Q: The target is bacterial cysteine dioxygenase type I.

Target sequence: MEPMDANTSHEHLSGNAVTWPAELDALRADPRHHRLLFENEIVRVLDTLIQPGDITELHTHCFAAALYVVSWSDFIRYDEKGNVILDSRSLSKTPEPNTALWTSAIDPHRLRNVGTAPLHIISTELKLYHETV

Starting binder sequence: GPTVEVQRLPEGWYFVYIEAPDGTQLYMGIYKSVEELKWILRVYKLAYKNAEDPELRETLKEFIKGLKEAIEIMEEMEKQ

Co-folded model of the target and the binder:
């Protein structure tokens, strides 16, 4: 029995109507900055670490997530065309270390650490979030 | 009641911050749509319905009030 085509193997789990190729997943597309810590059928936990001045490859996070901030640094998020879609310096509140925040699933992007500290986030991705109840 | 901040981001995303009257952060998050926040509100309403502890119920009431205010602000921003 052959596995499903990678382009068609990924189910839509976030309530978002758009699905992305599996090769764009953060663990596949950008393994230098994303490490798998734990996964089961309900959650996937990633360790994201981006040093000052570094930029990620183009990748997506197809699940919404709770983010725990180990270390915060300012960043710029770019879409696949290179447009700035978020500059953290423009946010009205800066997350403190040892706090948490929520993020929706993120379309394909690159992230540049433009601050002076490591950007170090532990994310718990919710694989069943936005299922119809 | 809670303090609610909503900031429209590029590409139509939203940064949402909710703080209790005593300064405690109740919520901080980035959403691509108001529909995601509405879903979260439904979850918290259900949690409130099932909670028995008076202190937990009071905390949930503050969070729910803040989420409703954030949603109203987001919906108003979308009409502009």
């Amino acid at each position: 029995m052959e596995p499903m085509d990678a382009n068609t193997s990924h189910e839509h789990l976030s309530g978002n109507a758009v699905t992305w190729p599996a090769e764009l997943d953060a663990l596949r597309a950008d393994p230098r900055h994303h490490r798998l810590l734990f996964e089961n059928e309900i959650v996937r936990v990633l360790d994201t670490l981006i040093q000052p001045g570094d930029i990620t490859e183009l990748h997506t996070h197809c699940f919404a997530a709770a983010l725990y901030v180990v270390s915060w640094s300012d960043f710029i998020r770019y879409d696949e065309k290179g447009n700035v879609i978020l500059d953290s310096r423009s946010l009205s509140k800066t997350p403190e270390p040892n706090t948490a925040l929520w993020t929706s699933a993120i379309d394909p992007h690159r992230l540049r650490n433009v601050g002076t500290a490591p950007l170090h986030i532990i994310s718990t991705e919710l694989k069943l979030y936005h299922e119809t109840v | 009641g809670p303090t609610v901040e909503v900031q429209r981001l590029p590409e139509g995303w939203y940064f949402v911050y909710i703080e209790a009257p005593d300064g405690t952060q109740l919520y901080m998050g980035i959403y691509k749509s108001v529909e995601e926040l509405k879903w979260i509100l439904r979850v918290y309403k259900l949690a409130y319905k099932n909670a028995e502890d008076p202190e937990l119920r009071e905390t949930l009431k503050e969070f729910i009030k803040g989420l409703k205010e954030a949603i109203e602000i987001m919906e108003e921003m979308e009409k502009q």

A: The structures and binding changes described here are computational predictions, not experimental observations.

Q: The first candidate changes the binder's Ile30 to Ser. What happens?

A: Predicted binding is about the same, so the starting sequence remains the working design. On the binder's third strand, Ser30 keeps the backbone pairing with the target's Trp102 and Ser104, though another hydrogen bond to Ser104 is lost. That pairing uses main-chain atoms, which may explain why a smaller side chain is tolerated.

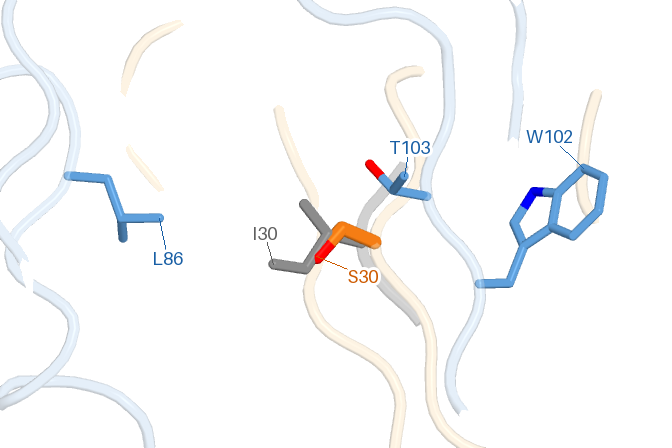
Ile30 to Ser, with the old side chain gray, the new one orange, and target residues Leu86, Trp102 and Thr103 blue. Dashes in these pictures mark polar contacts in a single prediction; the description keeps to bonds found in a majority of the models.

Q: What about Glu11 to Asp, Phe15 to Tyr and Tyr17 to Phe together?

A: The modelled interface is essentially as good as before, and none is kept. The binder's loop residue 11 still touches the target's Ile85. On the second strand, Phe17 stays against target Lys93, while Tyr15 trades packing on that lysine for a hydrogen bond to its backbone. The lysine's salt bridge moves from binder Glu5 to Glu19, so the exchanges may cancel out.

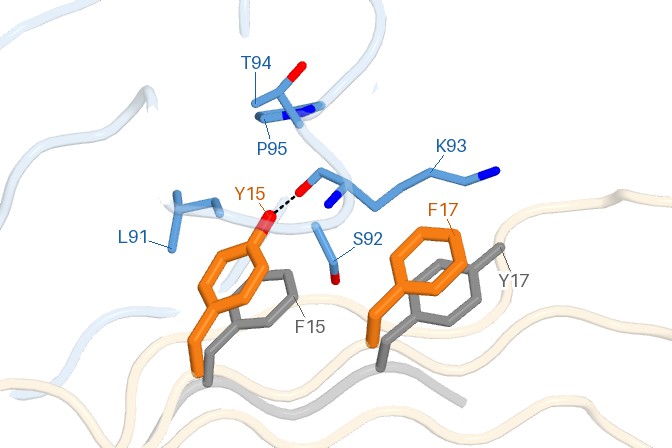
Phe15 to Tyr and Tyr17 to Phe, beside the target's Leu91 through Pro95.

Q: And Ile40 to Val, in the binder's first helix?

A: Predicted binding hardly changes, and Ile40 stays. The shorter valine loses contact with the target's Tyr129, and the binder's Glu5 loses its salt bridge, suggesting that neither interaction is essential.

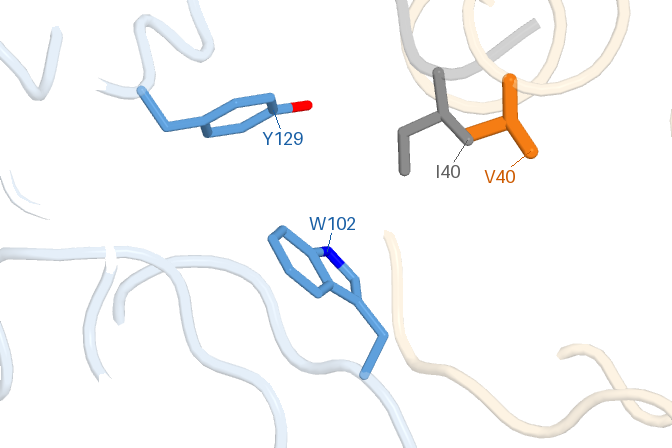
Ile40 to Val, near the target's Trp102 and Tyr129.

Q: How does Gln7 to His fare on the first strand?

A: It is predicted to destabilize the complex and is dropped. Gln7 hydrogen-bonds to the target backbone at Ser90 and Ser92, and a stiffer ring may not reproduce that geometry. The candidate cannot be placed reliably, so its own contacts are unknown.

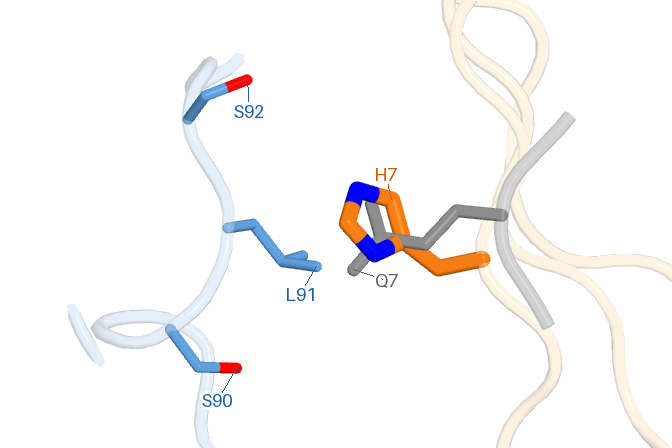
Gln7 to His, with target residues Ser90, Leu91 and Ser92.

Q: What comes of Leu9 to Phe, Tyr27 to Phe and Ile30 to Val?

A: This candidate is predicted to bind worse and is set aside. In the working design, Leu9 rests on the target's Leu86, Tyr27 grazes its Trp102, and Ile30 pairs with its backbone. The new arrangement is uncertain, and no single substitution can be blamed.

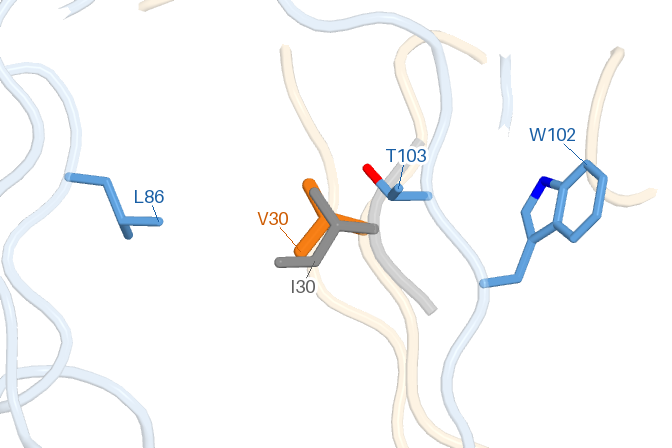
Ile30 to Val, with target residues Leu86, Trp102 and Thr103.

Q: And Phe15 to Val, Tyr27 to His and Tyr31 to Leu?

A: The modelled interface deteriorates, so the working design stands. Beforehand, Phe15 lies against the target's Leu91 and Lys93, and Tyr31 against its Trp102. Smaller side chains might cover these less well, but there is no dependable structure to confirm it.

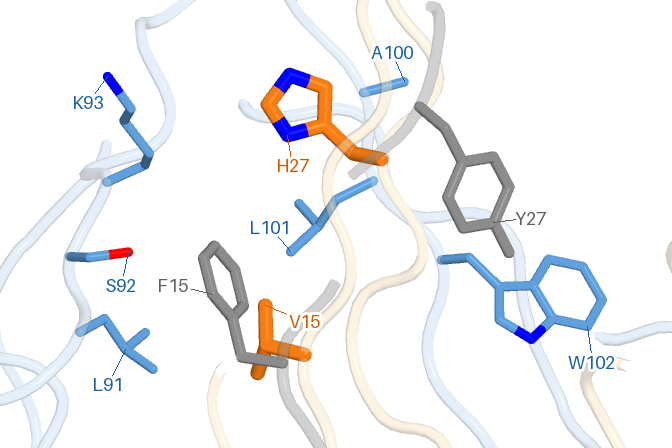
Tyr27 to His and Phe15 to Val, laid onto the earlier design's pose, near target Leu91, Lys93, Leu101 and Trp102.

Q: What does Ile30 to Lys do?

A: It is computed to be unfavorable and is discarded. Whether the backbone pairing with target Trp102 and Ser104 survives is unclear. Since serine is tolerated, lysine's length or charge is a likelier cause than the loss of isoleucine.

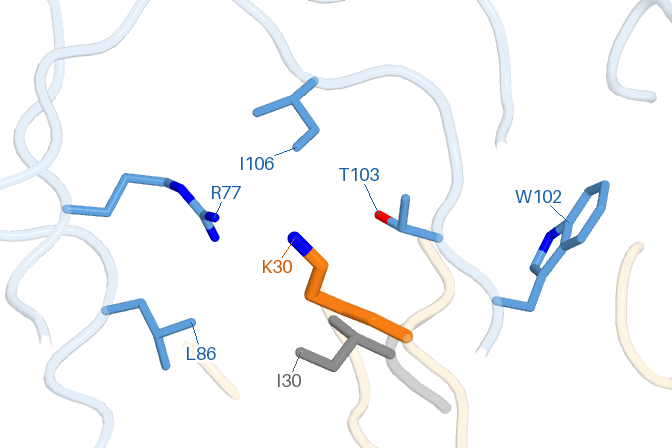
Ile30 to Lys, among target residues Arg77, Leu86, Trp102, Thr103 and Ile106.

Q: What about its neighbor, Gly29 to Met?

A: This candidate is predicted to bind far more tightly and becomes the working design. Gly29 only brushes the target's Trp102, whereas Met29 settles against target Leu86 and Thr103 and makes the backbone bonds to Trp102 and Ser104 that binder Ile30 made before. A flexible, nonpolar side chain plausibly fills space that glycine cannot.

The binder also shifts. Its Tyr27 now meets target Pro95 and Leu101, and its Gln7 gains a hydrogen bond to target Ser92. In exchange, its Leu9, Gln25 and Met28 lose their respective contacts with target Leu86, Ala100 and Pro95.

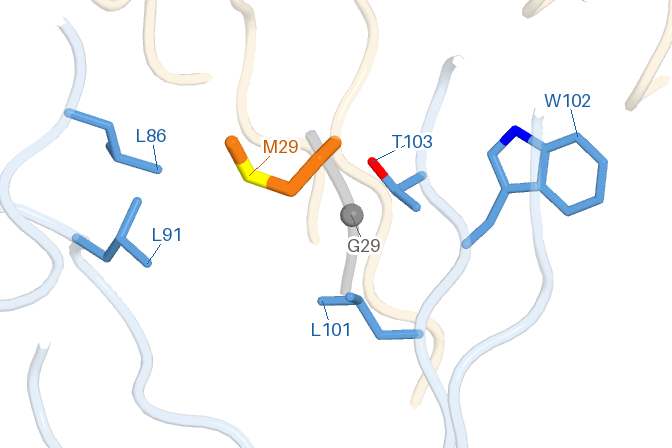
Gly29 to Met, with the old binder laid onto the new pose, near target Leu86, Leu101, Trp102 and Thr103.

Q: What follows from Glu5 to Gln, Trp13 to Glu and Val43 to Leu?

A: The modelled interface deteriorates sharply, and all are dropped. In the working design, Glu5 bonds with the target's Ser92 and Lys93, Trp13 covers its Ser104 and Ile106, and Val43 scarcely reaches its Val133. Swapping a broad ring for a charge could be costly, but the substitutions are not separated and the candidate's placement is unresolved.

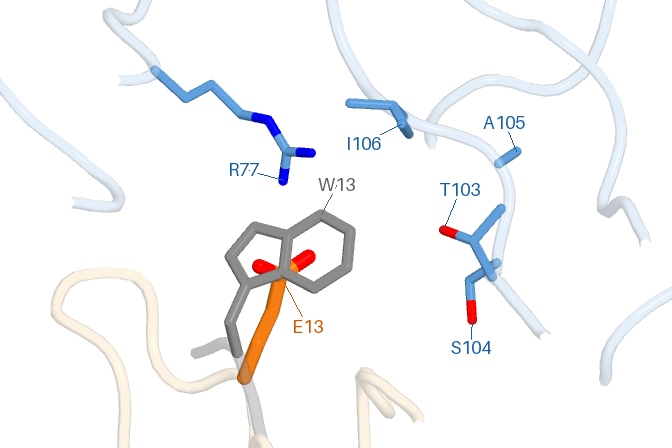
Trp13 to Glu, beside the target's Arg77 and Thr103 through Ile106.

Q: How about Gln7 to Met, Met29 to Ile and Arg42 to Glu?

A: The candidate is predicted to bind much more weakly and is not kept. Met7 touches target Leu91 and Ser92 but lacks glutamine's hydrogen bonds. Ile29 retains the backbone pairing without packing against target Leu86 and Thr103, perhaps because it branches close to the backbone. Glu42 loses arginine's contact with target Val133. Any of these losses may contribute, despite new contacts from binder Tyr27 to target Lys93 and Thr94.

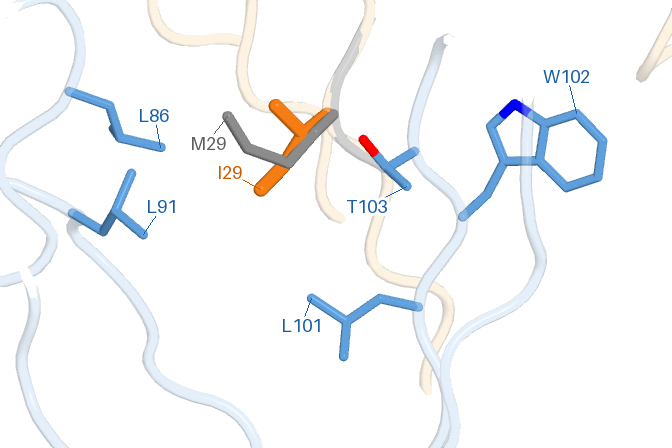
Met29 to Ile, with target residues Leu86, Leu91, Leu101, Trp102 and Thr103.

Q: What does Tyr31 to His do alone?

A: It is computed to be roughly neutral, so the working design is unchanged. His31 keeps the backbone hydrogen bond to target Ser104 but loses tyrosine's bond to target Asp107, which seems dispensable. Elsewhere, binder Pro10 meets target Ile85, while binder Glu11 nears the like-charged target Asp79.

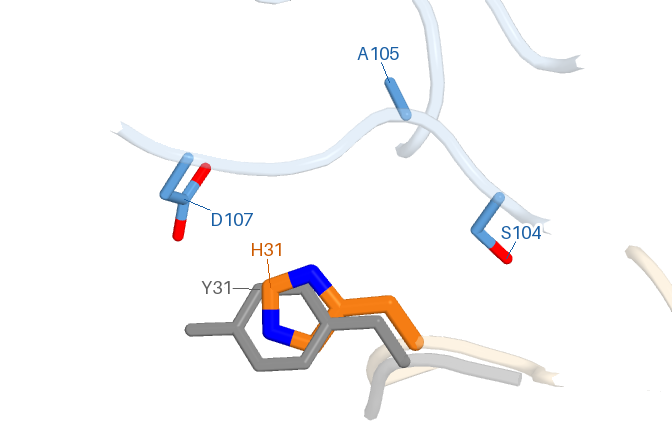
Tyr31 to His, near the target's Ser104, Ala105 and Asp107.

Q: And Glu5 to Tyr?

A: It is predicted to destabilize the complex greatly, and Glu5 stays. Glutamate offers a hydrogen bond to target Ser92 and a salt bridge to target Lys93. Earlier candidates lose that bridge with little effect, so the ring's bulk or a lost hydrogen bond may matter more, though no trustworthy placement shows this.

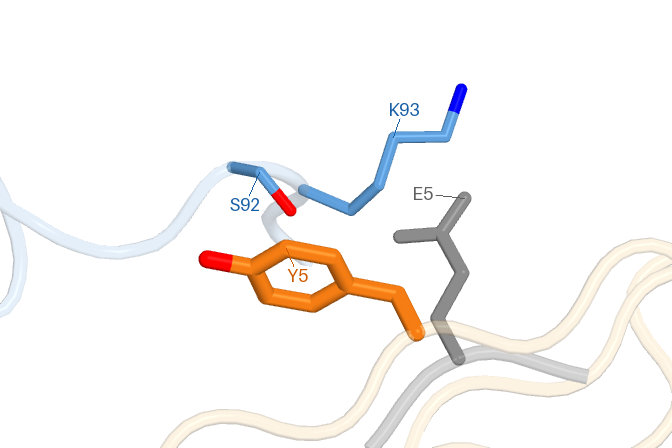
Glu5 to Tyr, beside the target's Ser92 and Lys93.

Q: What happens with Tyr27 to Phe, Met28 to Phe and Tyr31 to His?

A: The modelled interface improves, and all three enter the working design. Phe27 keeps tyrosine's contacts and adds the target's Lys93 and Thr94. Phe28 replaces methionine against target Trp102, and His31 again gives up target Asp107. Binder Leu9 and Pro10 pick up target Leu86 and Ile85, while binder Glu5 loses its salt bridge. Since His31 alone is neutral, the phenylalanines' nonpolar packing is the likely cause, though their shares are unknown.

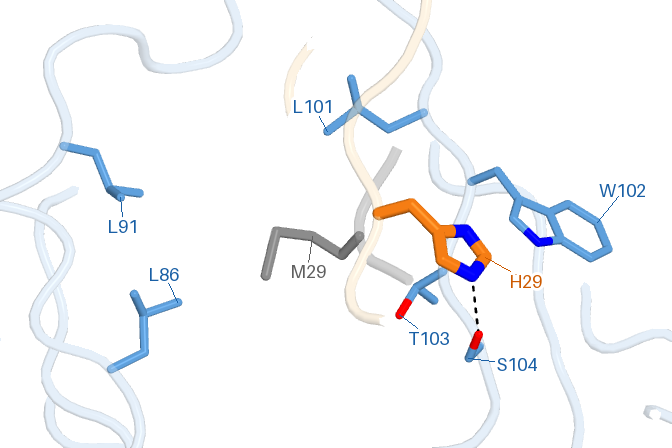
Q: Taking the design as it stands just before those three substitutions, what does Met29 to His do?

A: That candidate, which precedes them, is predicted to bind far worse and is not carried forward. Its position on the target is uncertain, but a rigid, polar ring probably replaces methionine poorly against target Leu86 and Thr103.

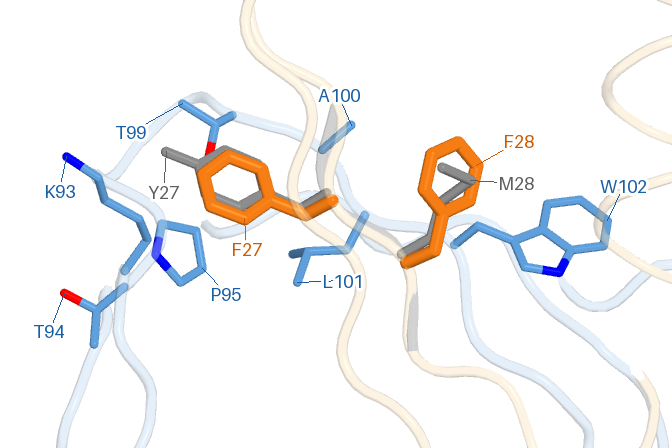
Tyr27 to Phe and Met28 to Phe, near target Lys93, Pro95, Leu101 and Trp102; the preceding close-up shows Met29 to His, near target Leu86, Trp102 and Thr103.

Q: On the working design with Phe27, Phe28 and His31, what about Thr3 to Ile, Met29 to Leu and Val34 to Thr?

A: The set is predicted to stabilize the complex and is carried forward. Met29 has by now lost touch with the target's Leu86, and Leu29 restores that contact while keeping target Thr103 and the backbone bonds. Positions 3 and 34 make no lasting target contact before or after. Leucine's fit is thus a plausible explanation, but it is not isolated.

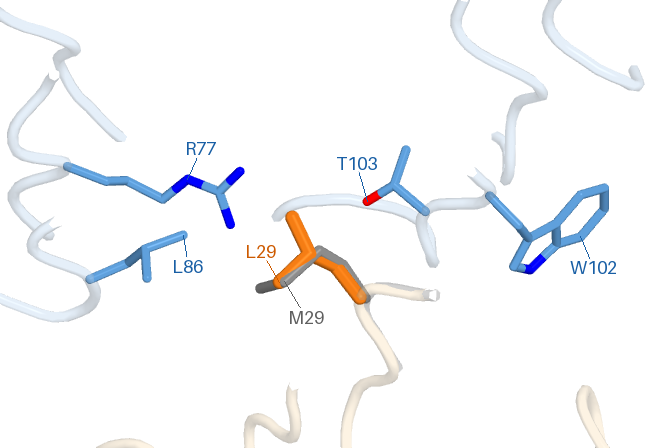
Met29 to Leu, with target residues Arg77, Leu86, Trp102 and Thr103.

Q: How do Tyr17 to Phe, Phe27 to Gly and Arg42 to Leu fare?

A: Together they are computed to be unfavorable, and none is retained. Phe17 still touches target Lys93, but Leu42 loses target Val133. Gly27 preserves the backbone pairing with target Trp102 while giving up all packing on Lys93, Thr94, Pro95 and Leu101, which likely contributes to the decline.

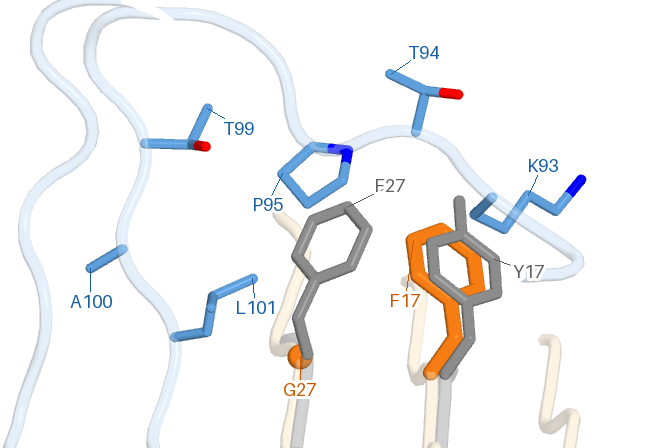
Phe27 to Gly and Tyr17 to Phe, near target Lys93, Thr94, Pro95 and Leu101.

Q: And Pro10 to Arg, Phe28 to Leu and Leu29 to Trp?

A: This candidate is predicted to bind more weakly and is set aside. Arg10 trades packing on target Ile85 for a hydrogen bond to the target backbone at Val84, and Leu28 still meets target Trp102. Trp29 reaches the target's Leu67, Trp72, Leu91 and Leu101 but leaves its Leu86, and binder Gln7 and Trp13 each lose some contact. The large ring may disturb the surrounding fit, although its effect cannot be separated from the others.

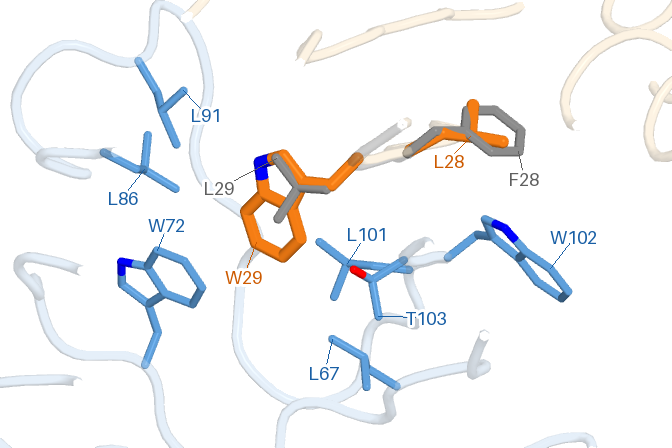
Leu29 to Trp and Phe28 to Leu, among target Leu67, Trp72, Leu86, Leu91, Leu101 and Trp102.

Q: Which design is best overall?

A: It is the one carrying Thr3 to Ile, Tyr27 to Phe, Met28 to Phe, Gly29 to Leu, Tyr31 to His and Val34 to Thr. It is predicted to bind far better than the start, with a confidently modelled interface.

Final binder sequence: GPIVEVQRLPEGWYFVYIEAPDGTQLFFLIHKSTEELKWILRVYKLAYKNAEDPELRETLKEFIKGLKEAIEIMEEMEKQ

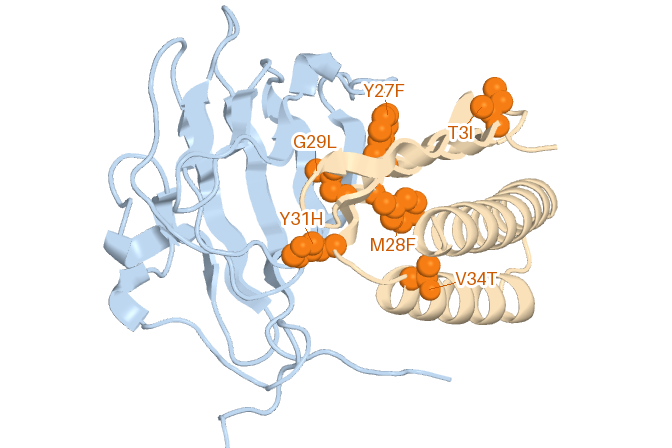
The whole final complex, with the target pale blue, the binder pale orange, and side chains that differ from the start as orange spheres.

Q: What does this target want from a binder?

A: The predictions favor a strand that pairs with the target backbone at Trp102 and Ser104 and carries well-fitted nonpolar side chains. The clearest case is binder position 29, where methionine or leucine reaches target Leu86 and Thr103. Phenylalanines at 27 and 28 are favored together, covering the target's Lys93 through Pro95, Leu101 and Trp102.

Around that core, the predictions favor keeping binder Glu5 and Gln7 for hydrogen bonds to the target loop around Ser92. The best design also retains Trp13 against target Ile85 and Ile106, Phe15 against target Leu91, and Arg42 against target Val133, though these are changed only in combinations.

The predictions disfavor glycine or histidine at binder position 29, tyrosine at 5 and, in the starting design, histidine at 7 and lysine at 30. Isoleucine or tryptophan at 29 and glycine at 27 also look unpromising, with less certainty because each comes with other substitutions.